# Minibinder variants against an alphaproteobacterial DUF3291 protein

The starting design was an 82-residue helical minibinder for which the modelling found no reliable placement on its target, a DUF3291 domain-containing protein from Alphaproteobacteria. All structures, and every judgment that a mutation strengthened, weakened or preserved binding, came from computation rather than experiment.

Target sequence, possibly one domain of the full protein: MIMGPEWENAHAIVQMQEGVQEFDWIHALLHWIEADMGNADYWYRRAGKKRATPSVSAEWTHIATALSGETRH

Starting binder sequence: PPPKKLTRRERLKELLELLSYMATEYAIKTGDYSMFRLSLKMLGIEAPADAFDGEDPEATTREYKEMMMAAIERMTEKMPDN

The two are predicted to dock like this:
Amino acid sequence: MIMGPEWENAHAIVQMQEGVQEFDWIHALLHWIEADMGNADYWYRRAGKKRATPSVSAEWTHIATALSGETRH
Amino acid sequence: PPPKKLTRRERLKELLELLSYMATEYAIKTGDYSMFRLSLKMLGIEAPADAFDGEDPEATTREYKEMMMAAIERMTEKMPDN
Repeated sequence: MIMGPEWENAHAIVQMQEGVQEFDWIHALLHWIEADMGNADYWYRRAGKKRATPSVSAEWTHIATALSGETRH
Repeated sequence: PPPKKLTRRERLKELLELLSYMATEYAIKTGDYSMFRLSLKMLGIEAPADAFDGEDPEATTREYKEMMMAAIERMTEKMPDN
């Protein structure tokens, strides 16, 4: 699977922060985007998270909302 | 190597950059631009109603990235996160 430079930029960032929950959660989504479900499952487990939605777009929204909710109240 | 220790400000900046890269990759692959407005709105920015209406994907993603970069810089400059 060939991913573009935006994916590669994001992947480099999450690799620098392995073990930090928010980054591991996003790392899982990056592998879902490339359809590597084995790695996606690994990183969900590392983050202590489960897939919450049936699609990448909905999952991105879910994650973004959760991170945003930490700072809104 | 062990993960870098990031301040709260640096962590937020990195997370926002990640979200923008993912929204861009998704939009390029699918033509679905909905994440652009959502990510800007998370930063308190209401994109103009005619934003992202163009038919050129490269111009549209450039428009988004310019707005996101400006928002991230403004937000992280103002945070007194020691």

Each trial was built on and compared with the working design, meaning the best variant up to that point. Residues belong to the binder unless identified as the target's.

## Trial 1: L6P and R11L

L6P and R11L together left predicted binding essentially unchanged. In the variant's model, L11 in the first helix lay against target I13, Q17 and F23, while P6, in the preceding loop, made no consistent contact. The leucine offered a nonpolar surface to a partly hydrophobic patch, but the pair brought no net benefit and was not kept.

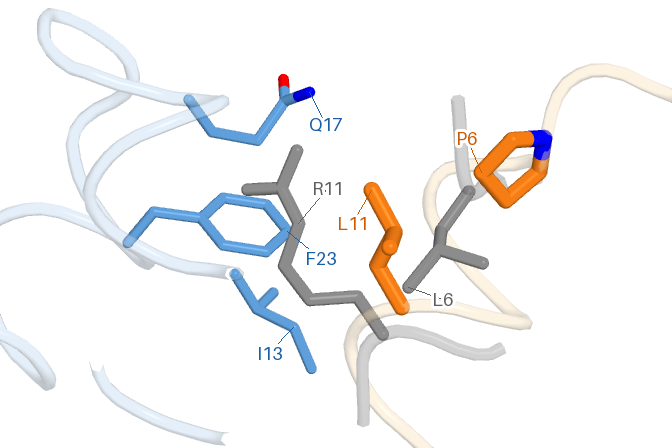
R11L and L6P near target I13, Q17 and F23, with the old binder overlaid on the new pose, old side chains in gray, new ones in orange and target residues in blue. The close-ups each come from a single predicted structure, whose polar contacts are dashed; only those that persist from model to model count as bonds in the text.

## Trial 2: Y26I

With Y26I, the design was predicted to bind far better. Where the start had no dependable pose, the new isoleucine in the first helix nestled against target I33, V56 and W60. A compact, branched hydrocarbon probably suited this hydrophobic patch better than tyrosine's long ring and polar hydroxyl. This variant became the working design.

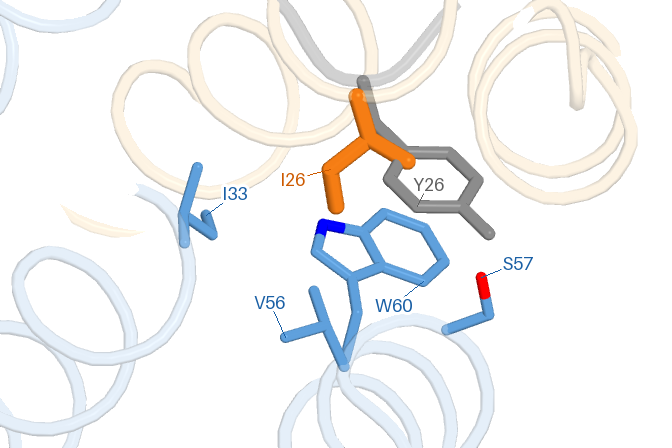
Y26I with target I33, V56, S57 and W60.

## Trial 3: K65I

K65I was disfavored by the calculation. K65, in the third helix, had rested against target E6 and formed a salt bridge with it. Isoleucine kept only the packing, and nearby R62 lost its packing against target P5 and E6. The cost may have come from a β-branched side chain disturbing this corner of the interface more than from the missing charge. K65 was retained.

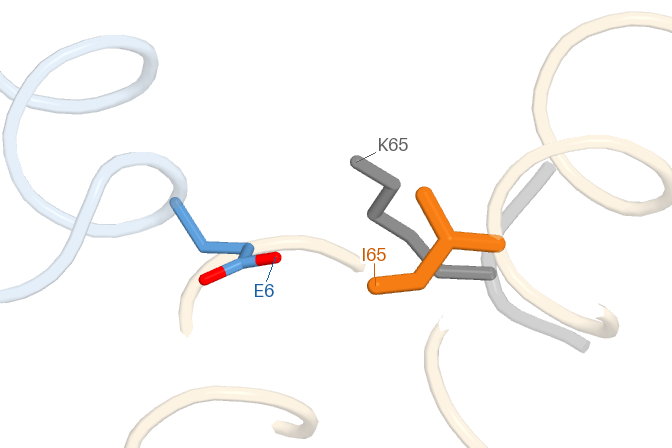
K65I beside target E6.

## Trial 4: L18V and M22Y

The modelled interaction became much weaker with L18V and M22Y, both in the first helix. L18 had touched target A10, I13, V14, F23 and I26, and the shorter valine no longer reached the phenylalanine. M22 had lain among target I26, L29, L30, I33 and W60. Tyrosine exchanged target I26 for target V56 and hydrogen-bonded to the backbone of target L29. Farther away, R11 lost its salt bridge to target E22. Underfilling one site or crowding the other could explain the result, and neither mutation was kept.

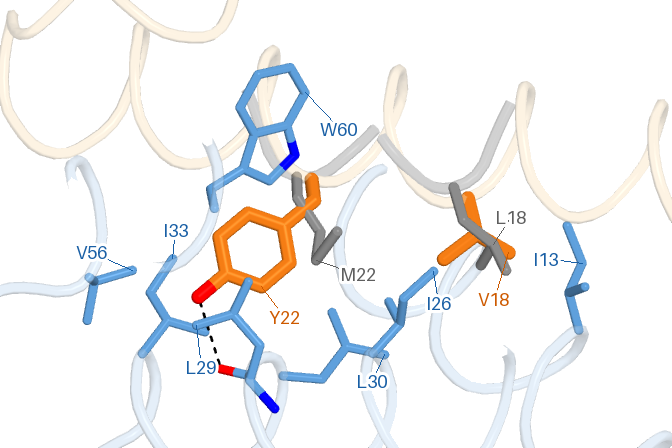
M22Y and L18V among target I13, I26, L29, L30, I33, V56 and W60.

## Trial 5: M35P

Predicted binding was sharply reduced by M35P. In the second helix, M35 had contacted target S57 and W60, whereas proline touched only the tryptophan. Hydrogen bonds from E25 and K29 to the backbone of target G4 and I2 also disappeared. Proline lacks the amide hydrogen used in helical bonding, so it may have distorted the helix and its surroundings. The working design kept M35.

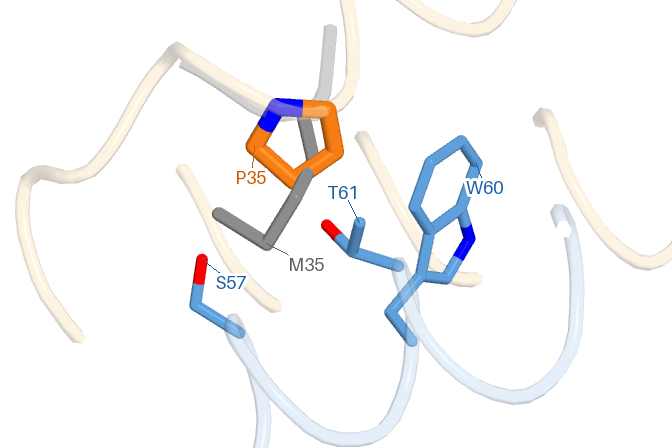
M35P with target S57, W60 and T61.

## Trial 6: L38W

The L38W variant was predicted to bind far worse. L38, also in the second helix, had leaned on target W60. Its replacement found no stable partner, the binder shifted, and M22 lost contact with target W60 too. The indole was probably too bulky for the space that leucine occupied, and the mutation was dropped.

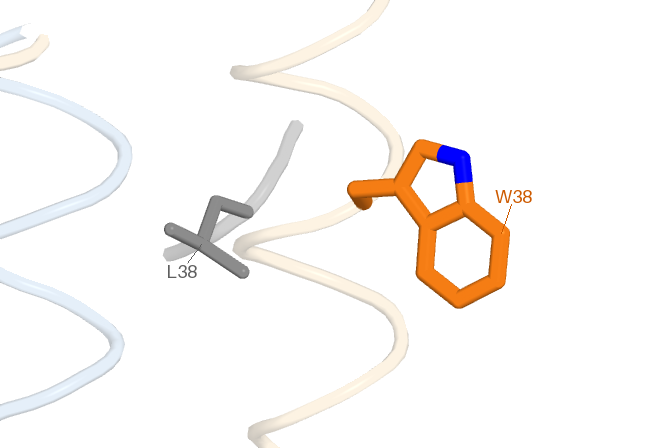
L38W, with the old binder overlaid on the new pose and no target residue near enough to draw.

## Trial 7: L12Q and L19M

L12Q with L19M was strongly disfavored by the calculation. L12 had contacted target T71, while glutamine only grazed target L67 and S68. Farther along the first helix, M19 preserved leucine's packing against target W60 and A64 and added target I26, but the hydrogen bond from its backbone to target W60 was gone. P3 and K4 also lost their hold on target Q17. Either the added polarity or the altered shape might have unsettled the helix, and both leucines stayed.

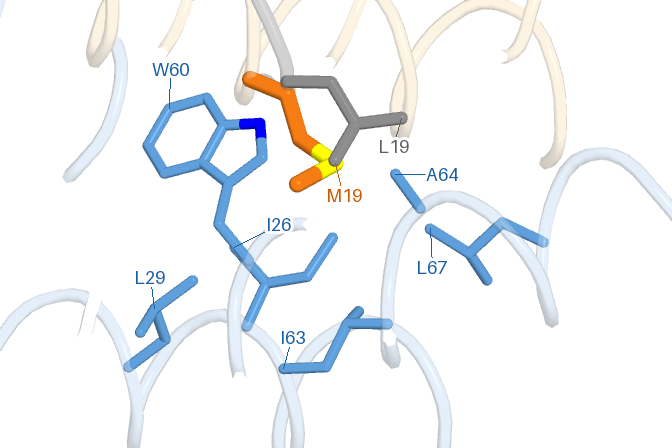
L19M among target I26, L29, W60, I63, A64 and L67.

## Trial 8: Y21K and M35S

Combining Y21K and M35S greatly weakened the modelled interaction. Y21, in the first helix, had spread across target E6, N9, A10 and I13. Lysine contacted only target E6, forming a salt bridge, while S35 kept target S57 but lost target W60. The binder adopted a different pose. The new charge pair apparently could not make up for the lost packing, and the variant was set aside.

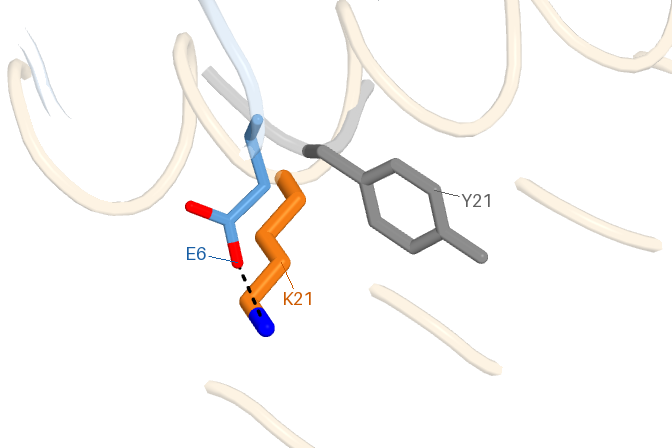
Y21K beside target E6, with the old binder superimposed on the new pose.

## Trial 9: Y21H

Y21H on its own reduced predicted binding. Histidine hydrogen-bonded to target E6 and still touched target N9 and A10, but it did not reach target I13. R62 also lost its packing against target P5 and E6. This suggested that the coverage of the larger ring mattered more than an added polar bond. Y21 remained in place.

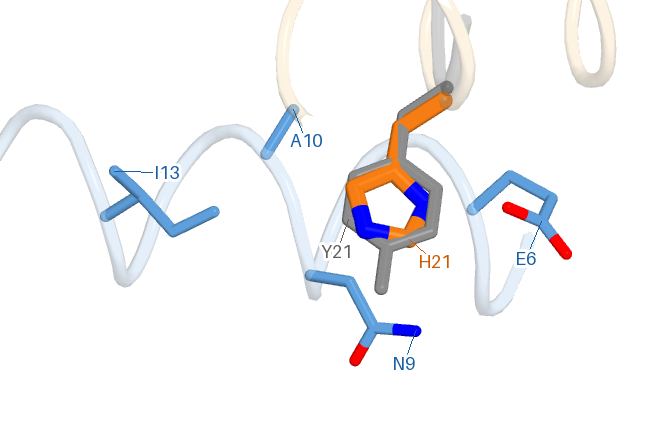
Y21H with target E6, N9, A10 and I13.

## Trial 10: M35I and K65E

With M35I and K65E, the design was predicted to bind much worse. I35 held on to target W60 but not target S57, and E65 replaced the salt bridge to target E6 with two negative charges close together. Repulsion was a plausible contributor, although its effect could not be separated from that of the branched residue in the second helix. Neither mutation was carried forward.

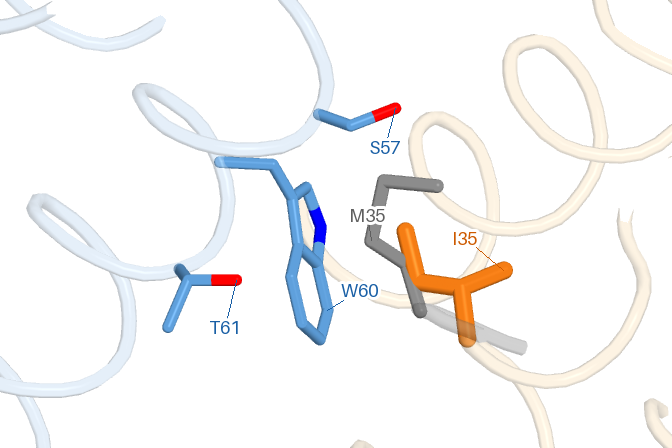
M35I near target S57, W60 and T61.

## Trial 11: L18Y

The calculation heavily disfavored L18Y. The binder took up another pose, in which tyrosine contacted target E6, N9, A10 and I13 and hydrogen-bonded to the asparagine. Leucine's contacts with target V14, F23 and I26 were lost at this position. That hydrophobic pocket probably could not accommodate a large ring with a polar tip, and L18 was kept.

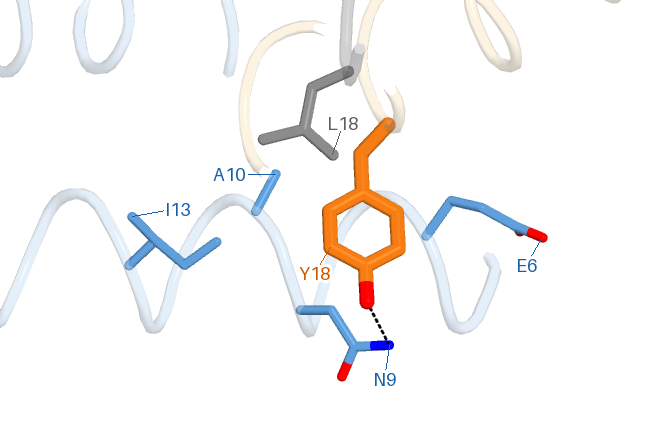
L18Y with target E6, N9, A10 and I13, the old binder overlaid on the new pose.

## Trial 12: Y21E and R62M

Predicted binding fell steeply with Y21E and R62M, and the binder could no longer be placed with confidence. Previously, Y21 had covered target E6, N9, A10 and I13, while R62 in the third helix had touched target P5 and formed a salt bridge with target E6. Removing a ring and a positive charge while adding an acid near that glutamate was likely unfavorable, though no reliable new contacts were available to check this. The pair was rejected.

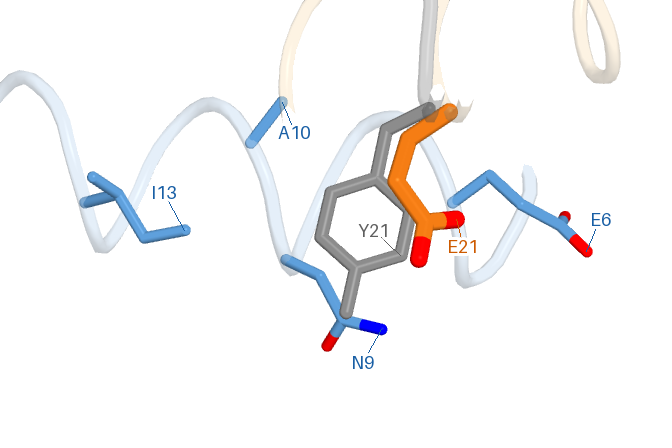
Y21E with target E6, N9, A10 and I13.

## Trial 13: R11G and L12A

R11G and L12A made the modelled interaction far weaker. R11 had formed a salt bridge with target E22 and lain against target F23, whereas glycine merely brushed the ring. A12 had no lasting contact to replace that of leucine with target T71. Trimming both side chains presumably loosened the start of the first helix, which glycine may also have destabilized. The working design stayed as it was.

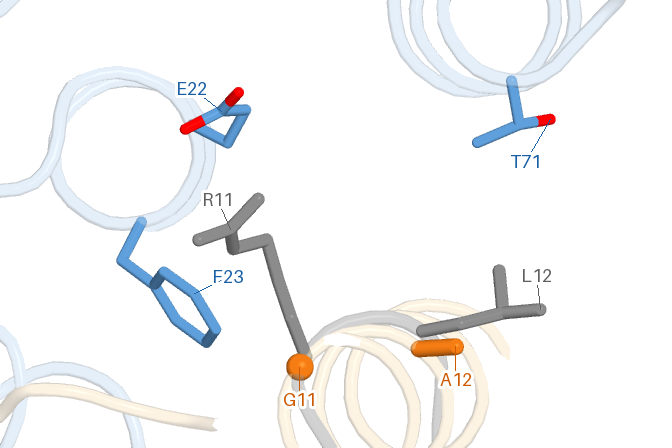
R11G and L12A near target E22, F23 and T71.

## Trial 14: M22T and E25V

M22T together with E25V improved predicted binding. Threonine gave up methionine's contacts with target I26 and L29, kept target L30 and I33, and formed a hydrogen bond to target W60. About a turn along the helix, V25 packed against target E6 and W7. It lost glutamate's hydrogen bond to the backbone of target G4 but removed a negative charge next to target E6. The new bond, the relief of repulsion or both may have helped, and both mutations entered the working design.

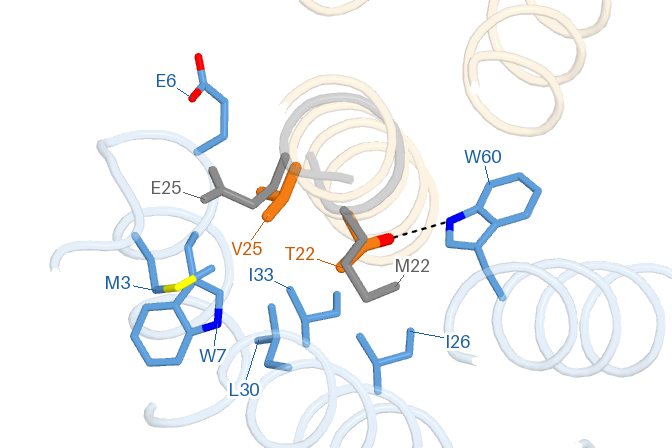
M22T and E25V among target M3, E6, W7, I26, L30, I33 and W60.

## Trial 15: V25E and M35A

The combination of V25E and M35A was favored by the calculation. Restoring E25 brought back its hydrogen bond to the backbone of target G4, along with its closeness to the like-charged target E6. A35 touched target W60 without reaching target S57 as methionine had. Elsewhere, K29 engaged target I2 and M3, and K4 gained a backbone-to-backbone hydrogen bond with target M16. The small alanine may have let the binder settle more snugly, but neither mutation was tested alone. This became the working design.

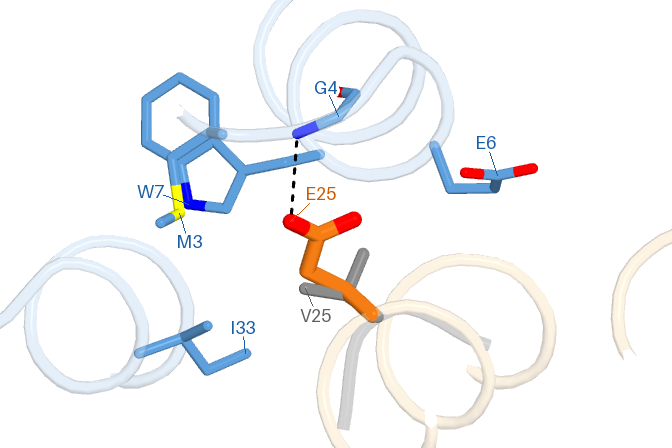
V25E with target M3, G4, E6, W7 and I33.

## Trial 16: K65L

Predicted binding was about the same after K65L. Leucine stayed against target E6 without the salt bridge, and K4 lost its backbone bond to target M16. The charge pair therefore seemed dispensable here. Leucine suits a helix better than isoleucine does, which might explain the contrast with K65I, although the working design had also changed in between. K65 was retained.

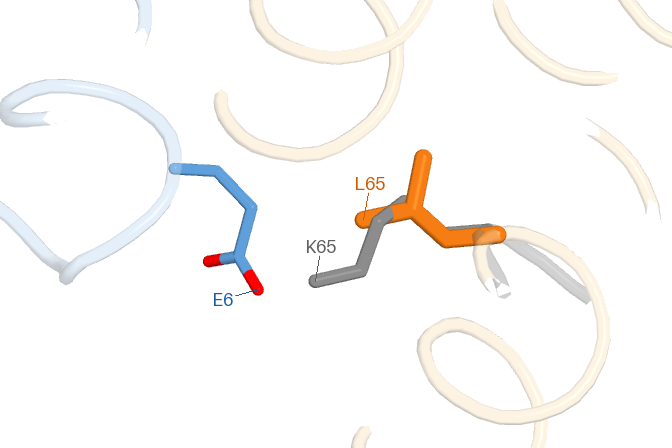
K65L beside target E6.

## Trial 17: E25R

E25R was neither clearly favored nor disfavored by the calculation. In place of glutamate's contacts with target G4, E6 and W7, arginine lay against target M3, hydrogen-bonded to its backbone and formed a salt bridge with target E34. K29 moved from target I2 and M3 to target I33 and E34. One polar network apparently substituted for another of similar value, and E25 stayed.

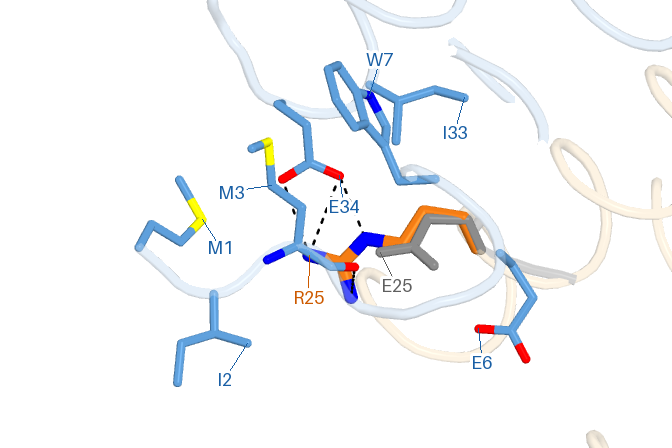
E25R among target M1, I2, M3, E6, W7, I33 and E34.

## Trial 18: T22Y and A23W

The variant carrying T22Y and A23W was predicted to bind far worse, and its position on the target became uncertain. T22 had hydrogen-bonded to target W60 and touched target L30 and I33, while A23 had sat against the same tryptophan. Two large aromatics probably could not fit where the first helix approached the target so closely. Both mutations were discarded.

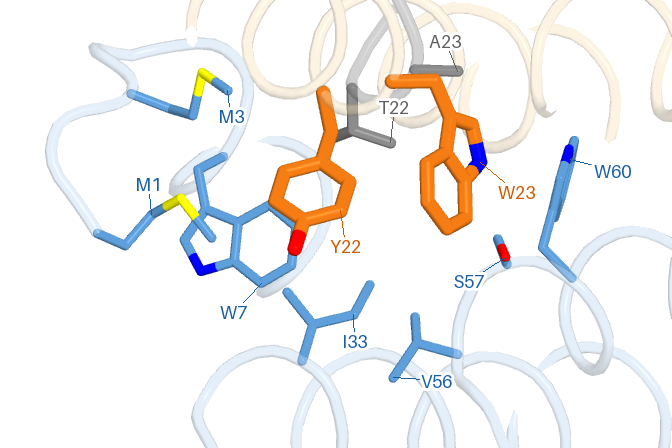
T22Y and A23W with target M1, M3, W7, I33, V56, S57 and W60, the old binder superimposed on the new pose.

## Trial 19: T24H and A35H

The modelled interaction got weaker with T24H and A35H. H24 touched target E6, as threonine had, and H35 kept target W60 while adding packing and a hydrogen bond to target S57. However, S34 lost its own bond to that serine, E25 its bond to target G4, and R62 its contact with target P5. The larger side chains may have displaced more than they contributed, and neither was kept.

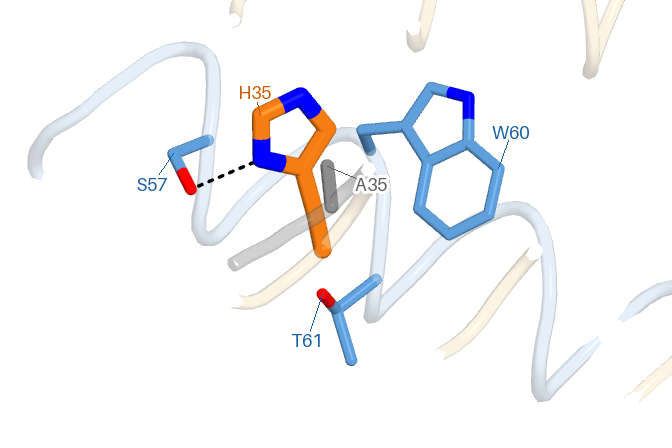
A35H near target S57, W60 and T61.

## The final design

The best design overall came from trial 15. It differed from the start by M22T, Y26I and M35A, had a confidently modelled interface and was predicted to bind far better.

Final binder sequence: PPPKKLTRRERLKELLELLSYTATEIAIKTGDYSAFRLSLKMLGIEAPADAFDGEDPEATTREYKEMMMAAIERMTEKMPDN

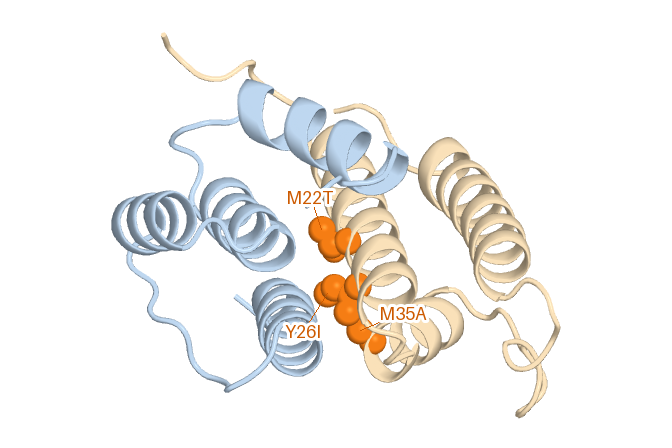
The whole final complex, with the target in pale blue, the binder in pale orange and side chains that differ from the start as orange spheres.

## What the target wants from a binder

The predictions favored a first helix with closely fitting side chains along the target's hydrophobic face. Isoleucine at binder position 26, against target I33, V56 and W60, gave the clearest gain. Leucine suited position 18, in the pocket around target V14, F23 and I26, and tyrosine suited position 21, spanning target E6 to I13. Around target W60, the preferred design used small residues at positions 22, 23 and 35, including a hydrogen-bonding threonine at 22, and leucines at 19 and 38. Support for several of these came only from paired mutations.

At the edges, the favored design paired R11 with target E22 and R62 with target E6. Position 25 accepted glutamate or arginine, and position 65 lysine or leucine, with little predicted difference.

The calculations argued against large aromatics at positions 18 and 38, proline at 35, histidine at 21 and isoleucine at 65. With less certainty about individual positions, they also disfavored bulky rings at 22 and 23, trimmed side chains at 11 and 12, and acids at 21 or 65 facing target E6.